# Shaping a minibinder against a bacterial octanoyltransferase

The target is the BPL/LPL catalytic domain of octanoyltransferase from Corynebacterium aurimucosum. The site is an exposed strand near its N-terminus, together with the adjoining sheet face and loops.

Target sequence: GTQGDVILVVEHPNVYTAGKRTQPEDMPDNGLPVIDVDRGGRITWHGEGQLVVYPIIKLAEPVDVVDYVRRLEEAIIQAVRELGVSTAGRIDGRSGVWVPSTTQAADPAAPKRDRKLGALGIRVTRGVTMHGLALNCTNTLEYYEHIVACGIDDADVSTLSLELGREVTMEEAEAPLLDALLKALSGEL

Starting 85-residue binder: GDSEVVTVSNALVQVVLAIMRVIARLKAKPDDDDEELRITLRREEDDGSVVVIRFRKRRGRITAEVLRQSPSKHRVKIIFLPRPQ

Co-folded model of the target and the binder:
């Protein structure tokens, strides 16, 4: 038989985490702490109001990391569409879950270009996943201005609250995200 | 069974990394490799907050029991999923 899986749901205080591929030019210029971590990817930011989920999953053999990442993306897409961001999806060549520039956010303060709602960064060791995903809910976007997240400097970030024009807390987003995640990990999505 | 005490002293990220690494270690082992660990998560720069968690692996199933939790600003929830069929 296989072990049961574990999911950590986390709200970080204001912090930058630097993945294994972080470059010196990625680093923030605002003096906030940067914690080196052992996930893939480059630098990102976490803070209050951002829903962070770390699934710790023993992947079936043969291990297919690309499929796992695709399932995490599908879970985020399903959850945010259920919450009302109906055009959320993928952008070819870019990681994460995005709202396309052709969608007008309900809050006029939202960026107008393609904008990321959810970011992904993982590590797989001996078939077990670590790290995971972050979904912007009520968090500020201010601290993203000081880094080049994922090496993409011509795109923006957004939050569920900006897209929907109302407060969408991480507590509100948690259930649909976890429900979608369980389905995606079981192969039902 | 045997227990292990791990003390962490820094930011919440390091506490989460410690928890994640313990769980990942237990999941990487064969299902019949039973183990029990006791982890103390201590935050020196906090209000002296301590969380003591006992991790168990029995017949492939991982469980955790919070043995002690001080009032703290910890914002970590651990969710144990049913075993897949």
């Amino acid at each position: 038989g296989t072990q049961g899986d574990v999911i950590l749901v986390v709200e970080h205080p204001n912090v930058y985490t630097a993945g294994k591929r972080t470059q010196p030019e990625d680093m923030p210029d605002n003096g906030l702490p940067v914690i080196d971590v052992d996930r893939g990817g480059r630098i990102t930011w976490h803070g209050e109001g951002q829903l962070v989920v770390y699934p710790i999953i023993k992947l079936a053999e043969p291990v297919d990391v690309v499929d796992y990442v695709r399932r995490l993306e599908e879970a985020i897409i399903q959850a945010v569409r259920e919450l009302g961001v109906s055009t959320a999806g993928r952008i070819d060549g870019r990681s994460g879950v995005w709202v396309p520039s052709t969608t007008q956010a309900a809050d006029p303060a939202a960026p107008k270009r393609d904008r990321k709602l959810g970011a992904l960064g993982i590590r797989v060791t001996r078939g077990v996943t670590m790290h995971g995903l972050a979904l912007n809910c009520t968090n500020t976007l201010e601290y993203y201005e000081h880094i080049v997240a994922c090496g993409i400097d011509d795109a923006d970030v957004s939050t569920l609250s900006l897209e929907l024009g109302r407060e969408v807390t991480m507590e509100e987003a948690e259930a649909p995200l976890l429900d979608a995640l369980l389905k995606a990990l079981s192969g039902e999505l | 069974g045997d227990s292990e005490v791990v003390t962490v002293s820094n930011a919440l990220v390091q506490v989460v990394l410690a928890i994640m690494r313990v769980i990942a270690r237990l999941k990487a082992k064969p299902d019949d490799d039973d183990e029990e660990l006791r982890i103390t998560l201590r935050r020196e720069e906090d209000d002296g907050s301590v969380v003591v968690i006992r991790f168990r692996k029995r017949r492939g199933r991982i469980t955790a029991e919070v043995l002690r939790q001080s009032p703290s600003k910890h914002r970590v929830k651990i969710i144990f999923l049913p075993r897949p069929q």

The binder lays its first helix across the sheet, while its fifth strand and the following loop pair with the backbone of target D5, I7 and V9. Every structure and binding outcome here comes from computational prediction, not measurement. Each round modifies the current lead, the best design so far.

## Round 1

What happens with Q14E and R21E in the helix, plus E35V in a loop? Predicted affinity holds steady, and the starting design stays. Binder position 21 trades a salt bridge with target D38 for a like-charge pairing, which suggests that the bridge matters little. Binder E14 only grazes target I35, and V35 makes no lasting contact.

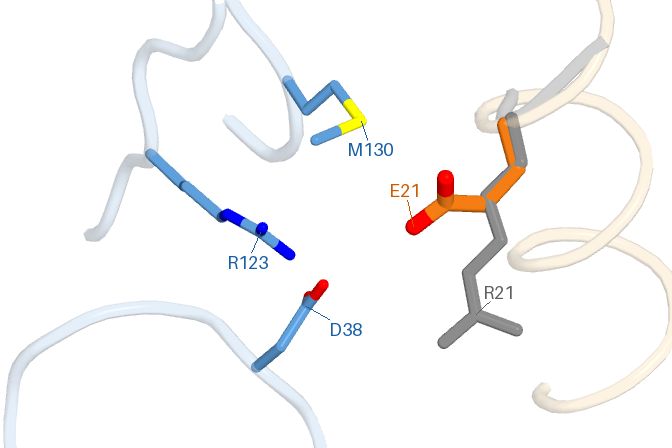
R21E near target D38, R123 and M130, with the old side chain gray, the new one orange and target residues blue. Dashes in these pictures mark polar contacts in a single prediction; the text follows the consensus of the predictions, so the two can differ.

## Round 2

How does the helix respond to L17F? Predicted affinity rises sharply, making this the current lead. Leucine touched target V37, whereas phenylalanine also reaches Y54 and H131. Its broad, flat ring probably fits this partly aromatic patch better.

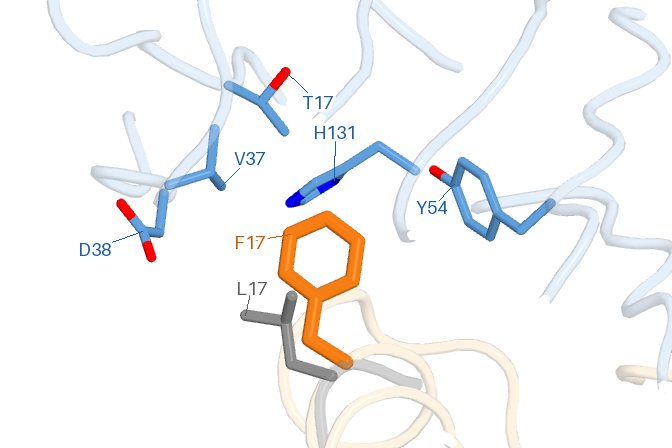
L17F among target T17, V37, D38, Y54 and H131.

## Round 3

What does P84L do in the binder's tail? Predicted affinity falls steeply, so proline stays. The residue leaves target T2 for S186, and binder I19 loses target L8. Proline's rigidity may help position the tail.

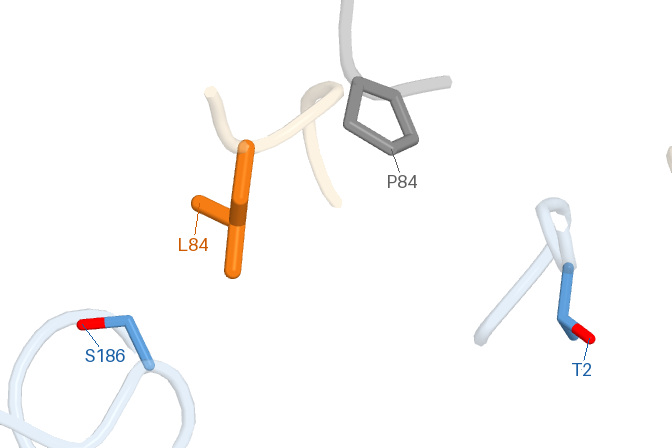
P84L with target T2 and S186.

## Round 4

Does Q14A in the helix make a difference? It brings a large fall in predicted affinity and is dropped. Glutamine only brushed target I35, so losing that contact hardly explains the result. New contacts, such as binder V6 with target L32, hint at a wider rearrangement.

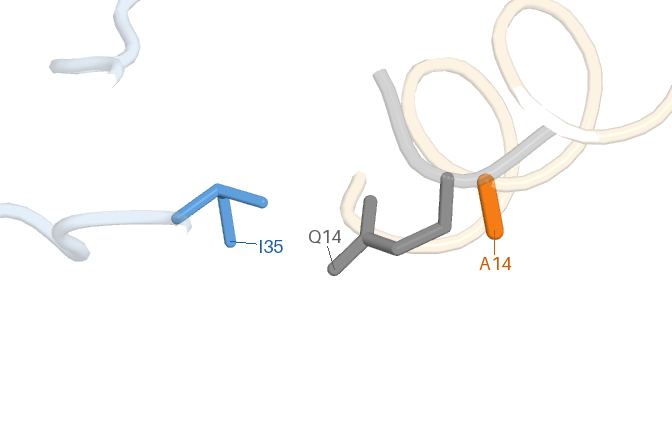
Q14A beside target I35.

## Round 5

What follows from V13P and K27L in the helix, with H74Y in a loop? Predicted affinity rises slightly, and all three enter the current lead.

Binder P13 keeps target V15 and I35, exchanging H12 and T17 for the target's own P13. Binder L27 gives up lysine's salt bridge to target D5 but stays against I56 and V128, whose nonpolar side chains suit leucine. Binder Y74 lies along target E11, H12 and P13, without histidine's hydrogen bond to E48, which now pairs with binder K73. No single replacement can take the credit.

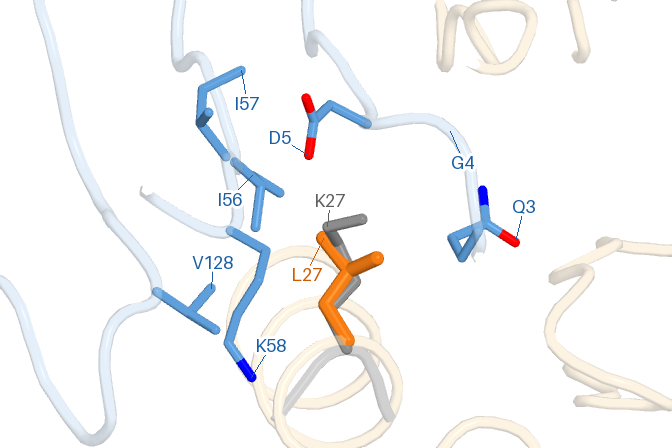
K27L with target Q3, D5, I56, K58 and V128.

## Round 6

How does F17H in the helix fare alongside the loop replacements L12F and G60N? Predicted affinity is about level, and none is kept. Binder H17 exchanges phenylalanine's packing for a hydrogen bond to target D38. Binder F12 settles on target P13, and N60 has no stable partner. The new contacts may offset the lost ones.

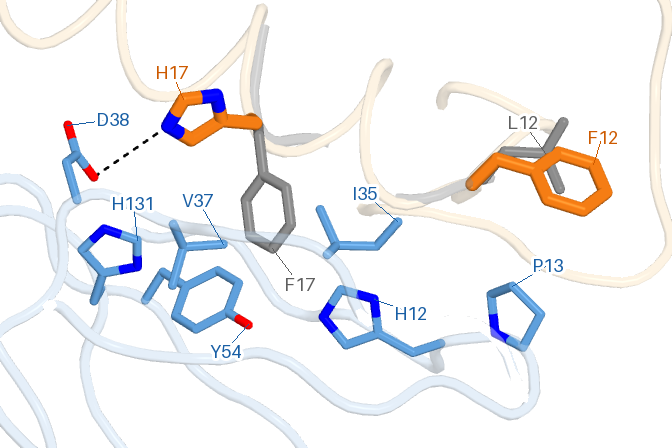
F17H and L12F with target P13, V37, D38, Y54 and H131.

## Round 7

What about I19M and I23M in the helix, with D31H and P82L in loops? Predicted affinity falls, and the set is discarded. Binder M19 loses target L8, and H31 loses aspartate's hydrogen bond to target T2. These losses may outweigh M23 reaching target L8 and the L82 backbone bonding to target Q3.

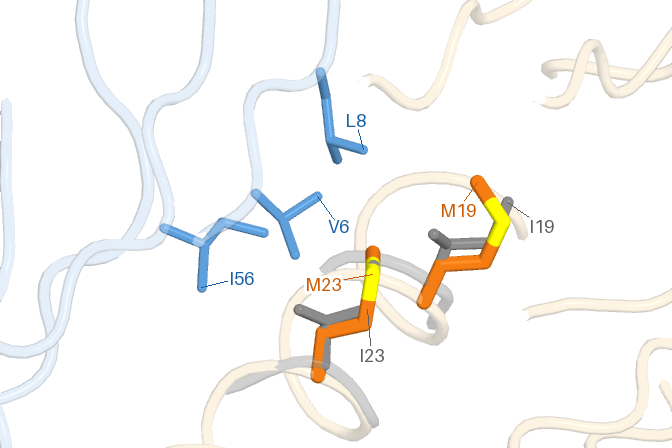
I23M and I19M with target V6, L8 and I56.

## Round 8

Does a ring at helix position 23, through I23F, change things? Predicted affinity barely moves, so isoleucine remains. Phenylalanine keeps target V6 and swaps I56 for L8, apparently an even trade between nonpolar neighbors.

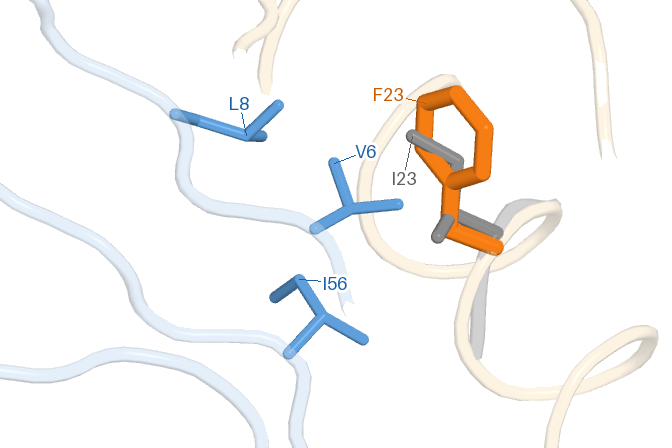
I23F beside target V6, L8 and I56.

## Round 9

Where do L12Y and Y74N in loops, plus K77G in the fifth strand, take the design? Predicted affinity falls, and the current lead stands. Binder Y12 finds no steady partner, and N74 loses most of tyrosine's packing. G77 keeps the backbone pairing with target V9 but has no side chain to rest on it or bridge to target E174. Glycine may also loosen the strand, though these effects cannot be separated.

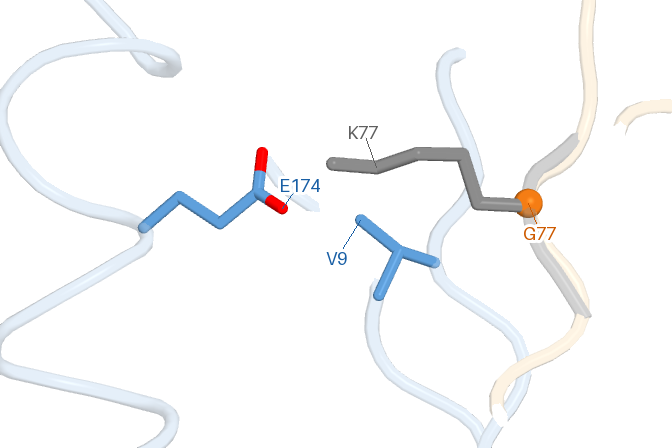
K77G with target V9 and E174.

## Round 10

What does A28R do at the helix's end? Predicted affinity is essentially unchanged, and alanine stays. Alanine touched target R126, while arginine adds T125 and V128 and a hydrogen bond to the T125 backbone. Repulsion from the positive R126 may cancel those gains.

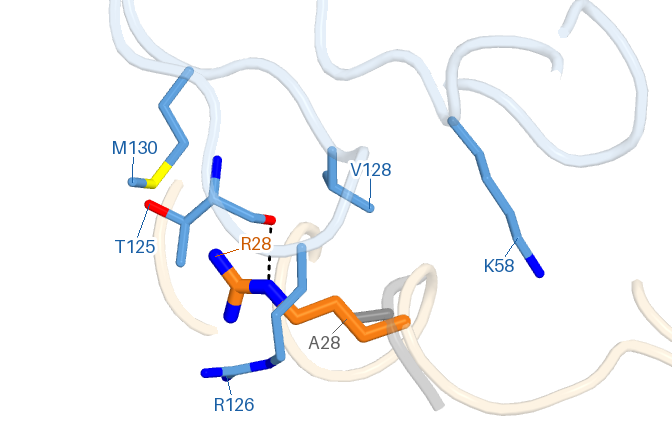
A28R near target T125, R126 and V128.

## Round 11

How does I23M in the helix combine with Y74V and R83L in loops? Predicted affinity stays similar, and none carries forward. Binder M23 retains target V6 and I56, V74 sheds most of tyrosine's contacts, and L83 touches target T2 and Q3 without arginine's hydrogen bonds. Extra packing along the helix may compensate.

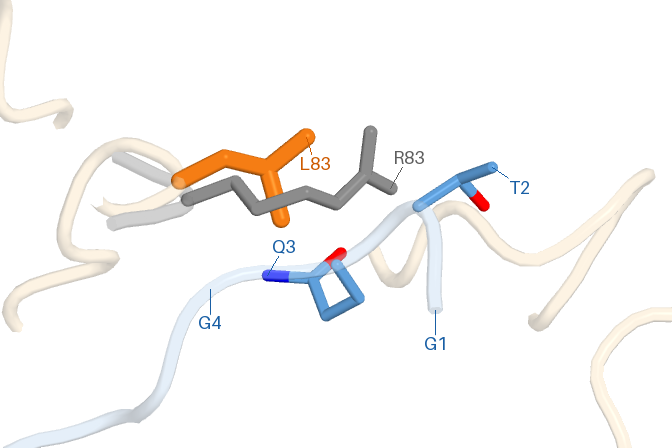
R83L with target G1, T2, Q3 and G4.

## Round 12

What results from the strand replacements R61L, K77N and I79Y, with L81R in the tail? Predicted affinity shows little change, so the current lead remains. Binder L61 meets target Q3. N77 loses the salt bridge to target E174, but binder Y79 hydrogen-bonds to that glutamate and reaches target V9 and L178. Backbone pairing survives at binder positions 77, 79 and 81, which may explain the tolerance.

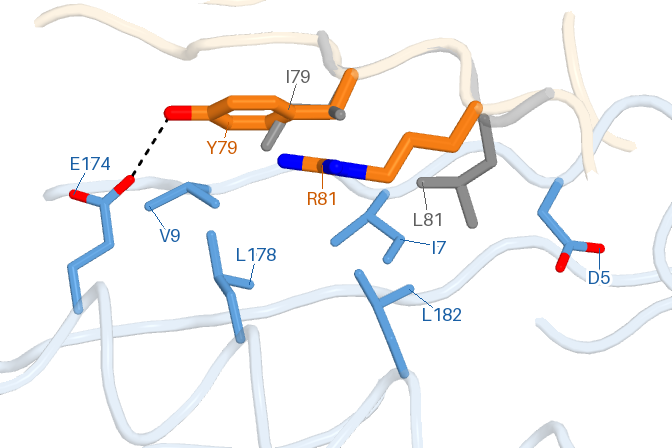
I79Y and L81R with target D5, I7, V9, E174, L178 and L182.

## Round 13

What is the effect of A11H in a loop, L27W in the helix, and I62N and I78Y in strands? Predicted affinity falls a long way, and all are dropped. Binder W27 keeps target I56 and V128 and spreads onto G4, D5 and V6. Binder H11 has no lasting contact, N62 moves from target Q3 to G4, and Y78 stays on target L8, which binder I19 loses. Added bulk may disturb the fit, but no one cause is isolated.

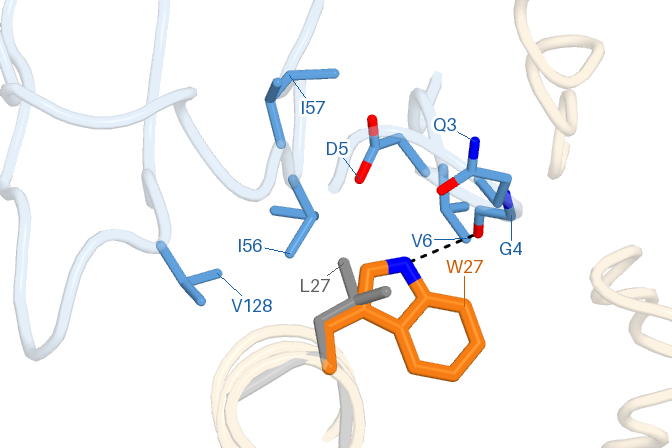
L27W among target G4, D5, V6, I56 and V128.

## Round 14

And a smaller residue at that helix position, L27V? Predicted affinity holds, and leucine is retained. Valine keeps target V128 and touches K58 in place of I56, so a compact nonpolar side chain seems sufficient.

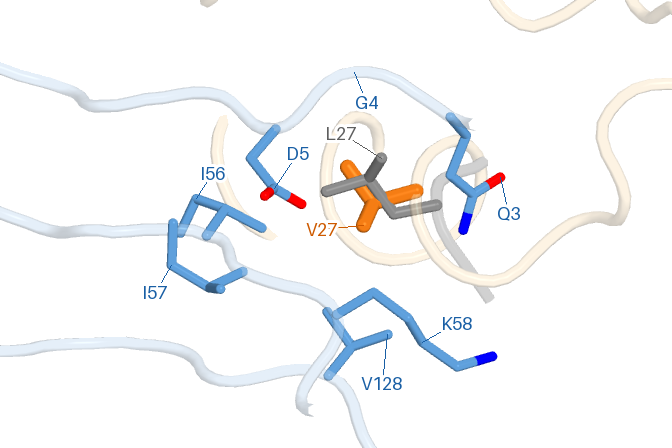
L27V with target Q3, I56, K58 and V128.

## Round 15

What comes of G60Q in a binder loop? There is no real shift in predicted affinity, and glycine stays. Glutamine turns a glancing contact with target T2 and Q3 into packing and hydrogen-bonds to Q3. This end of the target may be too mobile to reward such contacts.

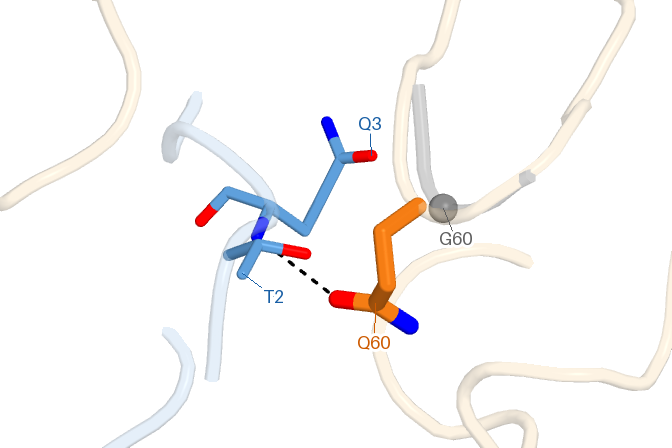
G60Q beside target T2 and Q3.

## Round 16

How does L12V in a loop fare with I23P and A24V in the helix and I78L in the fifth strand? Predicted affinity is much the same, and none is adopted. Binder P23 and L78 keep their predecessors' partners, while V12 makes no steady contact. Binder V24 adds target I56 and V128 to M130, perhaps balancing helix strain from proline.

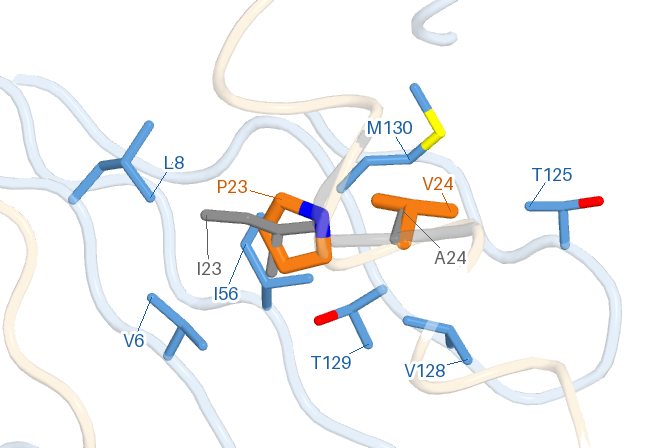
A24V and I23P with target V6, I56, V128 and M130.

## Round 17

What do Q14E, M20E and A28R in the helix do together with R43L in the second strand? Predicted affinity rises slightly, and all four join the current lead.

Binder E20 preserves methionine's packing against target Y54, I56, M130 and H131, and adds hydrogen bonds to the backbone and side chain of H131. These plausibly let a charged group sit in a largely nonpolar patch. Binder R28 again reaches target T125 and V128, while E14 and L43 have no steady target partners. Since A28R alone was neutral, M20E is a likely contributor, but it is never tested alone.

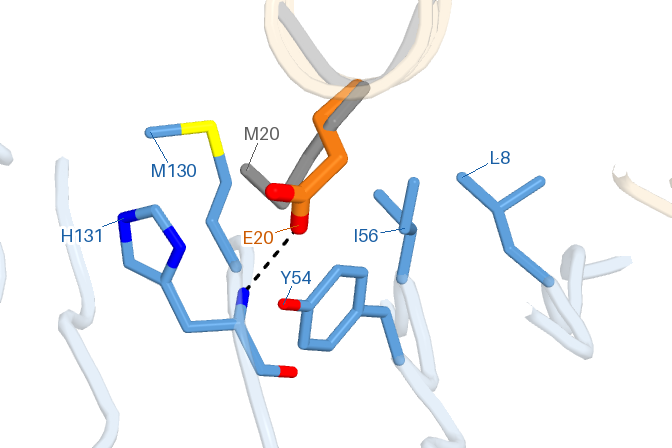
M20E among target L8, Y54, I56, M130 and H131.

## What this target wants

The best design comes from round 17 and carries V13P, Q14E, L17F, M20E, K27L, A28R, R43L and H74Y. Its predicted affinity is far above the starting design's, and its interface is modelled with confidence.

Final sequence: GDSEVVTVSNALPEVVFAIERVIARLLRKPDDDDEELRITLRLEEDDGSVVVIRFRKRRGRITAEVLRQSPSKYRVKIIFLPRPQ

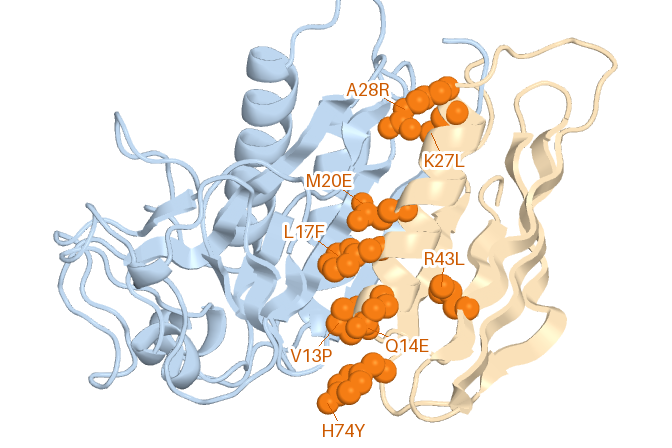
The final complex, with the target pale blue, the binder pale orange and side chains that differ from the start as orange spheres.

The predictions favor a helix with a mostly nonpolar face against the sheet. The clearest preference is phenylalanine over leucine at binder position 17, against target V37, Y54 and H131, although histidine is tolerated in one combination. Binder V16, I19, I23, A24 and a modest aliphatic residue at 27 extend that face. Position 20 accepts methionine, or a glutamate that bonds to target H131.

Beside the helix, the models favor backbone pairing through binder positions 77, 79 and 81, with nonpolar V76, I78 and F80 covering target V10, L8 and V6.

They argue against alanine at binder position 14 and leucine in place of P84. Methionine at 19, tryptophan at 27 and glycine at 77 are also suspect, though each appears only alongside other replacements. Extra contacts at the rim, as from binder positions 28 and 60, bring little predicted gain on their own.